Interviewer: A phenylalanine sits in a loop of our target, a DUF3562 domain-containing protein from Actinomycetes, with a nanobody modelled against it.

The target's sequence is: MAVETREEDAIRGVVERLTSAYEKTCTPEQVEAAVGTAHAAFSERPVRDFVPVLVERKARALLNEAQG

The starting nanobody's sequence is: QVQLVESGGGLVQAGGSLRLSCAASGFTFSSSDMGWYRQAPGKQRELVAAILNDGMTHYADFVKGRFTISRGNAKNTVYLQMNSLSVEDTAVYYCATFDVERLENYSDIYWGQGTQVTVSS

Predicted structure:
């Protein structure tokens, strides 16, 4: 309930922000997939403090590349 | 050698504001990730805010829009504007630099000496 719930809430926030930011170019499903891929890439990080910002950065890069 | 020197702490009444500064040297500031952590007596050091080298910012949940992190690359300085302070914000505040992409352990973080913030009711 404690640590994972806060990280999960932060990741939900990332999805919401990116869905809005990419609404003209990406579906909500595409945003969720990019965020999920990005989140999984950091699953092994012992320090979790920056996982949400790293996920957001990586998800944006994934979405931008898809528009290429 | 990496040096981080915090300033701007002090005693402030609840509801008040403080602006913390961190002067940095010994590394390429403009390409570095920066952050503020805090530690209250008997508690673990916790992240307050970060500003990455690309300008992305991140805030802990407890900040709730009250604090703003910023950086002045020309001055090699990172700032934390703290508004609407409450007693729960009383702590030593530490400037930090790190490489967020390579960070594996808290021992990979470079820390300043800290500046005391005390919020009175």
């Amino acid at each position: 309930m404690a640590v994972e719930t806060r990280e999960e809430d932060a990741i939900r926030g990332v999805v919401e922000r990116l869905t809005s930011a990419y609404e003209k170019t990406c579906t909500p499903e595409q945003v969720e997939a990019a965020v999920g891929t990005a989140h999984a890439a950091f699953s092994e990080r012992p320090v979790r403090d920056f996982v949400p910002v790293l996920v957001e950065r990586k998800a944006r890069a994934l979405l931008n590349e898809a528009q290429g | 050698q990496v040096q981080l020197v915090e300033s701007g702490g002090g005693l402030v009444q609840a509801g008040g504001s403080l602006r913390l500064s961190c002067a940095a040297s010994g590394f390429t500031f403009s390409s570095s990730d920066m952050g503020w952590y805090r530690q209250a007596p008997g508690k673990q050091r916790e992240l307050v805010a970060a500003i990455l080298n690309d300008g992305m910012t991140h805030y802990a949940d407890f900040v709730k829009g009250r604090f703003t992190i910023s950086r002045g690359n020309a001055k090699n300085t990172v700032y934390l504007q703290m508004n609407s302070l409450s007693v729960e914000d009383t702590a030593v505040y530490y400037c930090a630099t790190f490489d967020v992409e390579r960070l594996e352990n808290y021992s990979d973080i470079y820390w300043g000496q800290g500046t005391q913030v005390t919020v009175s009711s």

How do they meet?

Designer: Every structure and binding effect here comes from a computational prediction, not a measurement. That residue, target Phe50, is surrounded by the binder's Tyr37, Leu47, Ala50, Phe98, Val100 and Leu103. Next door, target Asp49 hydrogen-bonds to binder Tyr37 and Tyr106. CDR2 lies against the helix carrying target Val53, while binder Asp54 and Glu101 form salt bridges with target Arg57.

Interviewer: What happens to binding if we go with V100Y and L103Y in CDR3?

Designer: It's predicted to weaken. Both original side chains rest on target Phe50, and with tyrosines there the binder can't be placed reliably. Crowding is plausible, though neither substitution can be singled out.

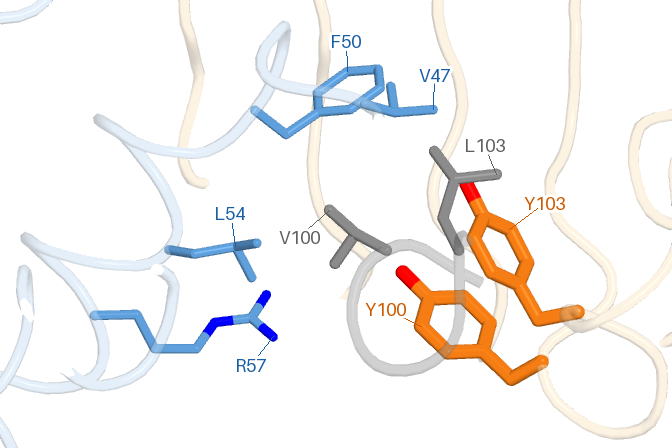
V100Y and L103Y are overlaid on the parent's pose, with old side chains gray, new ones orange, and target Val47, Phe50, Leu54 and Arg57 blue. Each close-up shows one of several predicted models, with close polar atoms joined by dashes; the description keeps to bonds found in a majority of the models.

Interviewer: Is the combination of E101D, L103I and Y106E expected to enhance or reduce affinity?

Designer: It's expected to do neither. Binder Asp101 keeps the bridge to target Arg57, and binder Ile103 reaches target Val47 as well as Phe50. That may offset the losses: position 101's backbone hydrogen bond, position 106's hold on the target loop, and binder Asp54's salt bridge.

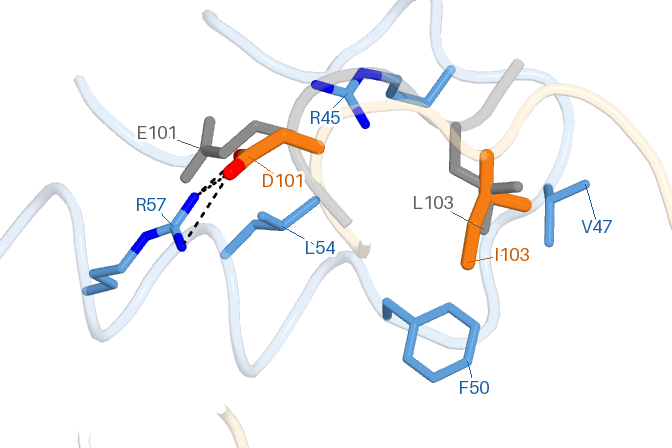
E101D and L103I appear with target Arg45, Val47, Phe50 and Arg57.

Interviewer: Would swapping the parent for the E101Q variant improve our hit?

Designer: No, it's predicted to be a lateral change. Neutral glutamine gives up the bridge to target Arg57 but keeps the backbone hydrogen bond to target Arg45, so the charge seems dispensable in this setting.

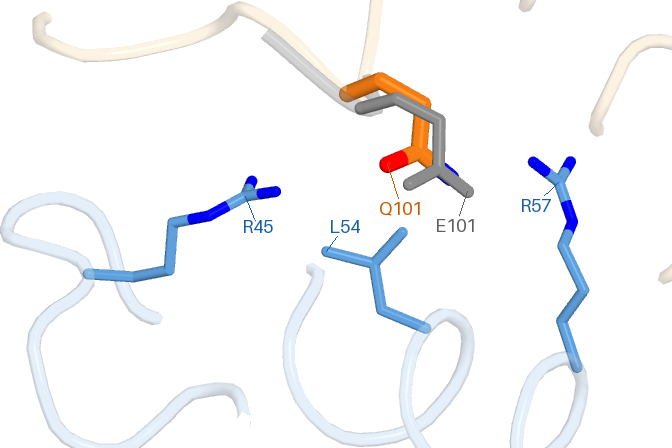
E101Q is shown beside target Arg45, Leu54 and Arg57.

Interviewer: What happens with L52E, F98T and V100N?

Designer: Modelled binding gets weaker. The original residues cover target Val53, Phe50 and Leu54, and the variant finds no dependable fit. Polar replacements probably suit that greasy patch poorly.

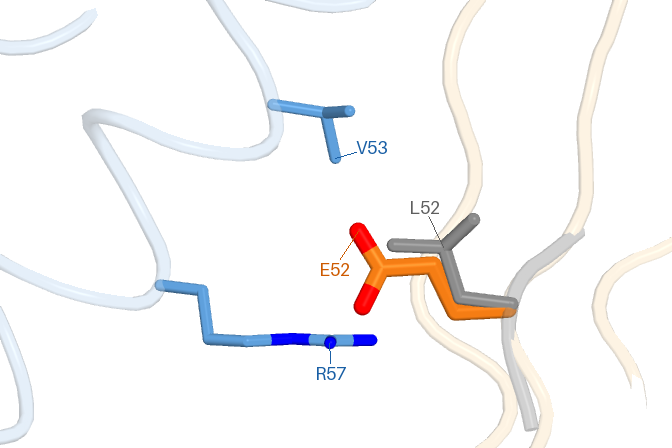
L52E is overlaid on the parent's pose near target Val53 and Arg57.

Interviewer: Should E104D raise or lower affinity?

Designer: Neither, by the prediction. Glutamate only grazes target Pro46 and Val47, and the shorter aspartate does likewise. The starting design is still the parent.

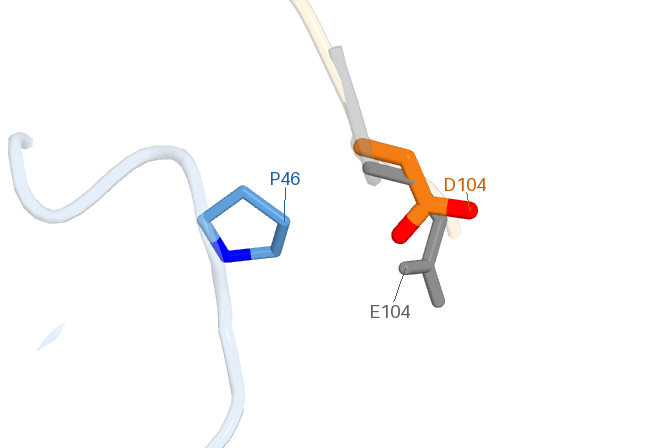
E104D is drawn with target Pro46.

Interviewer: Would the H58Y variant, in CDR2, improve our hit?

Designer: Yes, it's a predicted improvement, and it becomes the parent. Tyrosine lies against target Pro52 and Val53, just as histidine does. Its larger ring may cover those nonpolar side chains better, though the partners are unchanged.

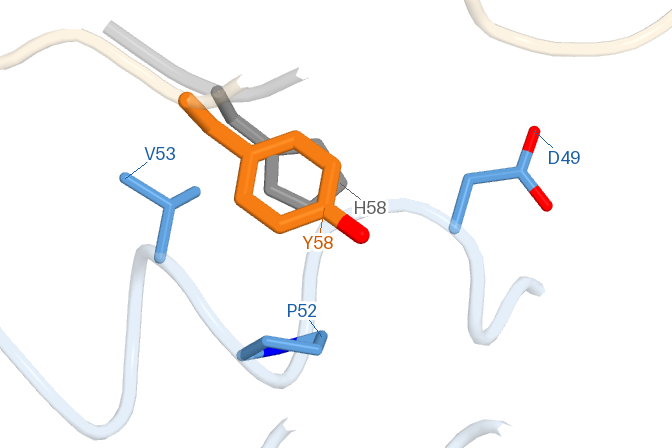
H58Y appears alongside target Asp49, Pro52 and Val53.

Interviewer: What does S32R, in CDR1, do to binding?

Designer: Nothing really; the prediction is roughly unchanged. Neither serine nor arginine makes lasting contact with the target, so the added charge has no evident partner. Serine stays.

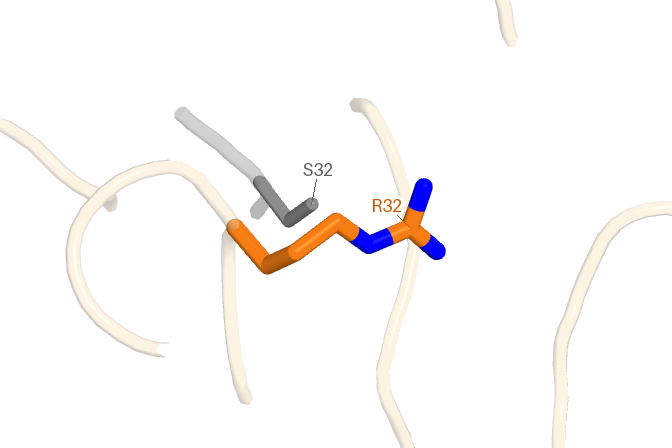
S32R is shown with no target residue near enough to draw.

Interviewer: Is M56F with L103I expected to be affinity-enhancing or affinity-reducing?

Designer: It's expected to be enhancing, and both carry forward. Binder position 56 still meets target Val53, Glu56 and Arg57, and position 103 meets target Val47 and Phe50, as in the current parent. A rigid ring may fit the helix better than flexible methionine, but the credit can't be divided. Elsewhere, binder Leu52 gains contact with target Arg57, and binder Arg45 gains a backbone hydrogen bond to target Arg6, while binder Leu47 and Ala50 lose some packing on the loop.

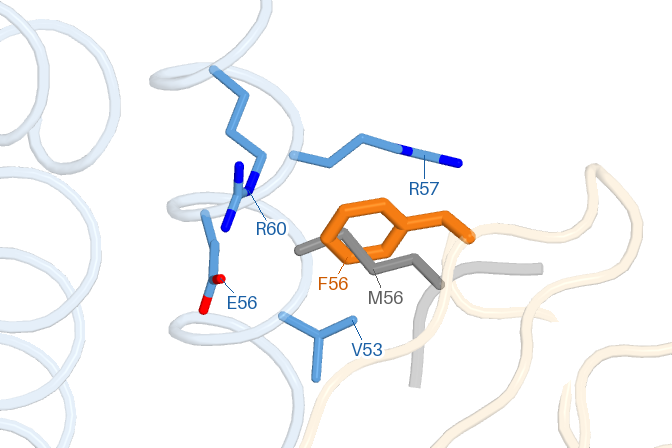
M56F is shown with target Val53, Glu56, Arg57 and Arg60.

Interviewer: Would trading this parent for the variant with F98Y and Y106M help?

Designer: No, it's a predicted setback. Binder Tyr98 still rests on target Phe50, but methionine at 106 only skims the loop and loses the hydrogen bond to target Asp49. Binder Tyr37 loses its bond to that aspartate too. Leaving the carboxylate without these donors is a likely cost.

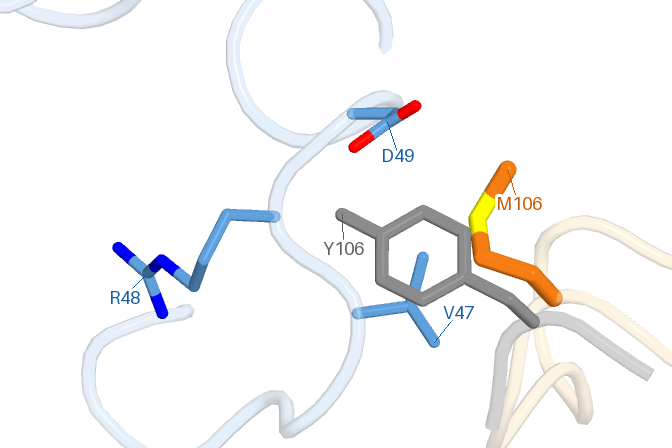
Y106M appears with target Val47, Arg48 and Asp49.

Interviewer: What happens if we go with E104L, N105T and I109P?

Designer: Predicted binding gets much weaker, and no trustworthy arrangement emerges. In the parent, positions 104 and 105 hardly reach the target, whereas binder Ile109 leans on target Phe50. Proline restricts the backbone and might distort CDR3, though this variant doesn't isolate it.

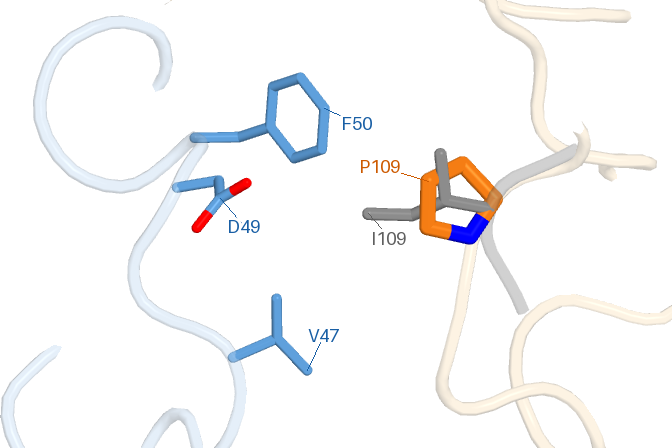
I109P is overlaid on the parent's pose beside target Val47, Asp49 and Phe50.

Interviewer: Is V100Y alone expected to enhance or reduce affinity?

Designer: It's expected to reduce it. Valine nestles against target Phe50 and Leu54, with a backbone hydrogen bond to target Arg45. Tyrosine merely brushes the latter two, and binder Tyr37 loses its hold on target Asp49 and Phe50. The ring seems too large for this spot.

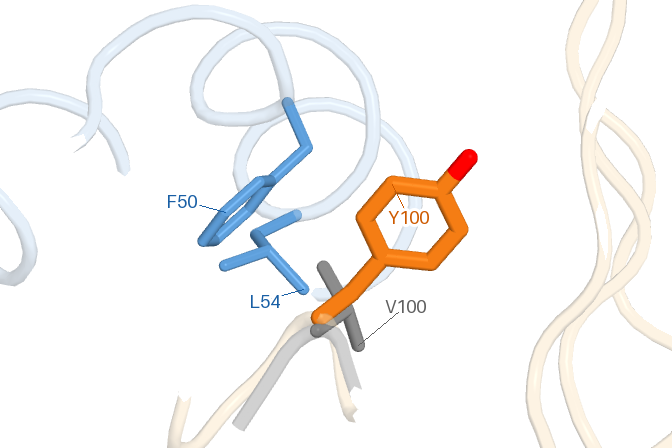
V100Y is drawn with target Phe50 and Leu54.

Interviewer: Would E104L by itself improve on the parent?

Designer: No, it's a sideways move in the prediction. Leucine stays at the fringe of target Pro46 and Val47, like glutamate, so the parent stands.

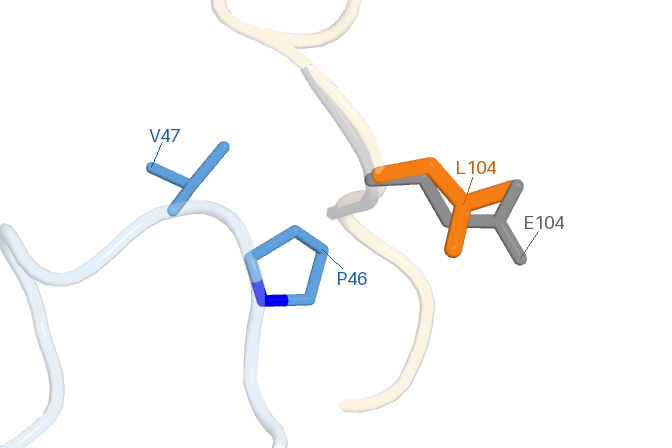
E104L is shown near target Pro46 and Val47.

Interviewer: What becomes of binding with F56D, V100F and Y106N?

Designer: It's predicted to fall sharply, with no reliable placement. The variant removes aromatic rings from against both the target's helix and its loop, and adds bulk beside target Phe50. Any of these could contribute.

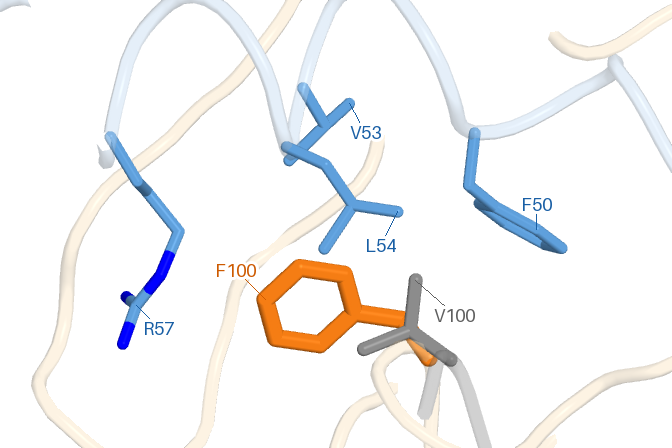
V100F appears with target Phe50, Val53, Leu54 and Arg57.

Interviewer: Should E101S strengthen or weaken affinity?

Designer: It's expected to weaken it. In this parent, binder Glu101 bridges target Arg45 and Arg57, while serine scarcely reaches the former. Since glutamine and aspartate are tolerated in earlier variants, losing length and charge together may be the problem, though the parent differs.

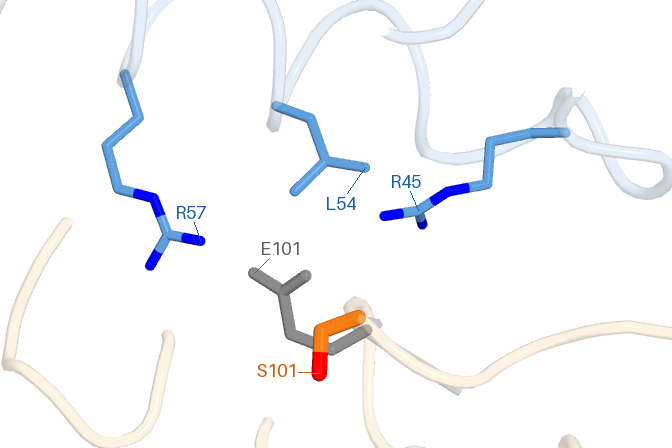
E101S is drawn beside target Arg45, Leu54 and Arg57.

Interviewer: Would the variant with E104L, N105S and Y106H improve our hit?

Designer: Yes, it's a computed improvement and the new parent. Leucine now settles against target Pro46, serine remains peripheral, and histidine preserves the packing on target Val47 and the hydrogen bond to target Asp49. Framework Glu46 also gains a salt bridge to target Arg6. E104L alone changes little, so the gain seems to need one or both of its companions.

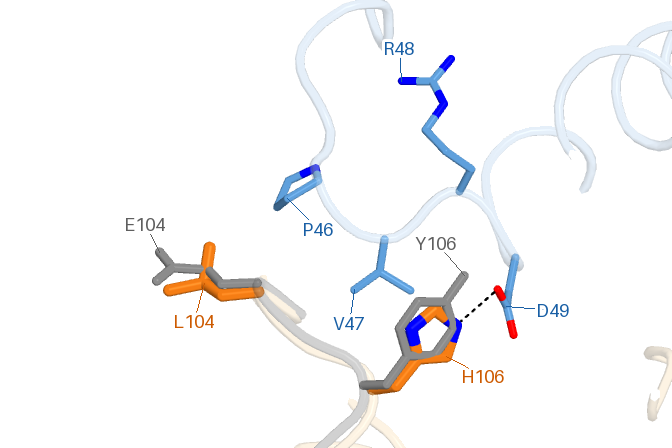
Y106H and E104L are shown with target Pro46, Val47, Arg48 and Asp49.

Interviewer: What happens to binding with S105V?

Designer: It's predicted to get far weaker. Serine and valine both just graze target Val47, so the contacts don't explain it. Branched valine might favor a different CDR3 shape, but that's conjecture.

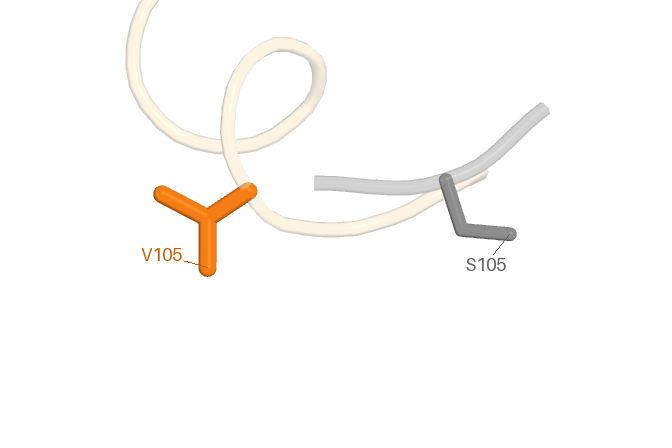
S105V is shown with the parent overlaid on the variant's pose and no target residue close enough to draw.

Interviewer: Is Y58W with I103L expected to enhance or reduce affinity?

Designer: A reduction is expected. Tryptophan keeps tyrosine's contacts with target Pro52, Val53 and Glu56, even adding a hydrogen bond to the last, and leucine keeps isoleucine's partners. However, binder Glu46 loses its bridge to target Arg6. That may outweigh the new bond, but the responsible substitution is unclear.

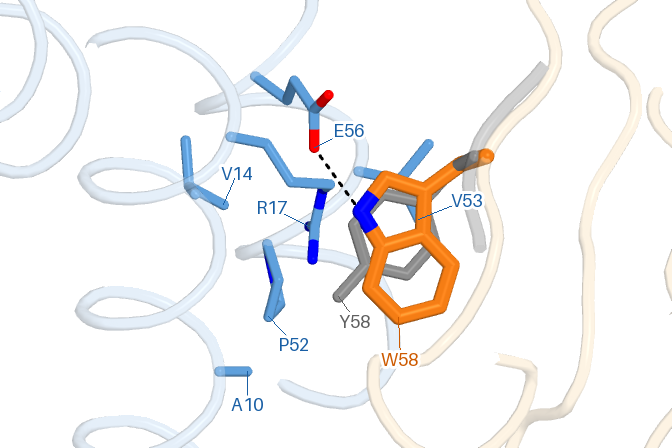
Y58W appears with target Ala10, Val14, Arg17, Pro52, Val53 and Glu56.

Interviewer: Would switching to the V100D variant help?

Designer: No, it's a large predicted setback. The backbone hydrogen bond to target Arg45 survives, but the packing against target Phe50 and Leu54 disappears. So do binder Glu101's salt bridges and binder Tyr37's bond to target Asp49. A carboxylate is probably costly to bury against this nonpolar surface.

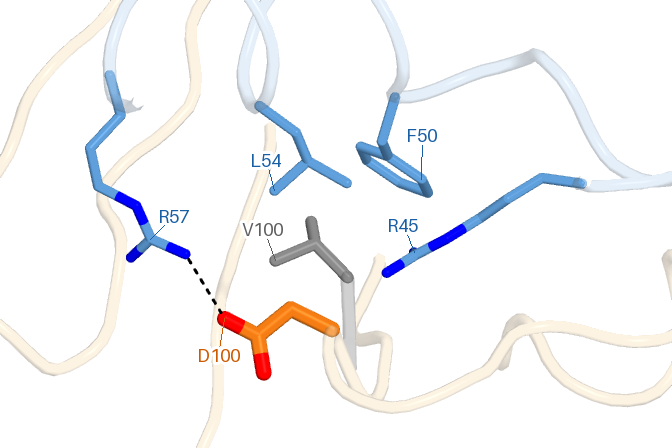
V100D is drawn with target Arg45, Phe50, Leu54 and Arg57.

Interviewer: What happens if we go with L104R?

Designer: Predicted binding stays about the same. Arginine trades leucine's packing on target Pro46 for a glancing touch there and at target Val47, suggesting that this packing matters little. Leucine stays.

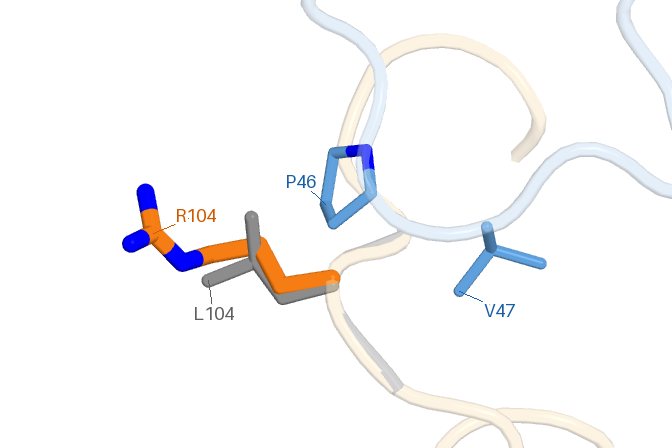
L104R is shown beside target Pro46 and Val47.

Interviewer: Which design comes out best overall?

Designer: The one carrying M56F, H58Y, L103I, E104L, N105S and Y106H. It's predicted to bind far better than the start, with a confidently modelled interface.

Its sequence is: QVQLVESGGGLVQAGGSLRLSCAASGFTFSSSDMGWYRQAPGKQRELVAAILNDGFTYYADFVKGRFTISRGNAKNTVYLQMNSLSVEDTAVYYCATFDVERILSHSDIYWGQGTQVTVSS

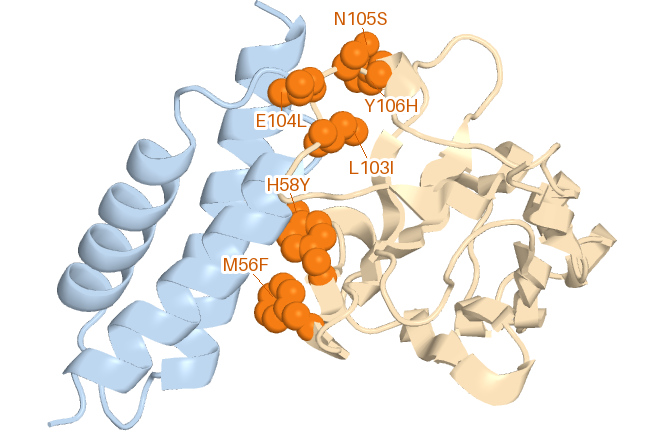
The final complex shows the target in pale blue and the binder in pale orange, with side chains that differ from the start as orange spheres.

Interviewer: So what does this target want from a binder?

Designer: The predictions favor a hydrophobic collar around target Phe50, built from binder Tyr37, Leu47, Phe98, Val100, Ile103 and Ile109, with position 100 kept small and nonpolar. Target Asp49 is best served by hydrogen-bond donors, here binder Tyr37 and a histidine or tyrosine at 106.

Along the target's helix, they favor binder Leu52 with aromatic Phe56 and Tyr58. Acidic binder residues at 46, 54, 61 and 101 pair with the target's arginines, although glutamine can stand in at 101 in the starting design. Binder positions 32 and 104 appear tolerant.

They disfavor bulk or negative charge at binder position 100, serine at 101 and valine at 105. Less certainly, because these come in combinations, they argue against polar replacements in the hydrophobic patch, proline at 109, methionine at 106 and tryptophan at 58.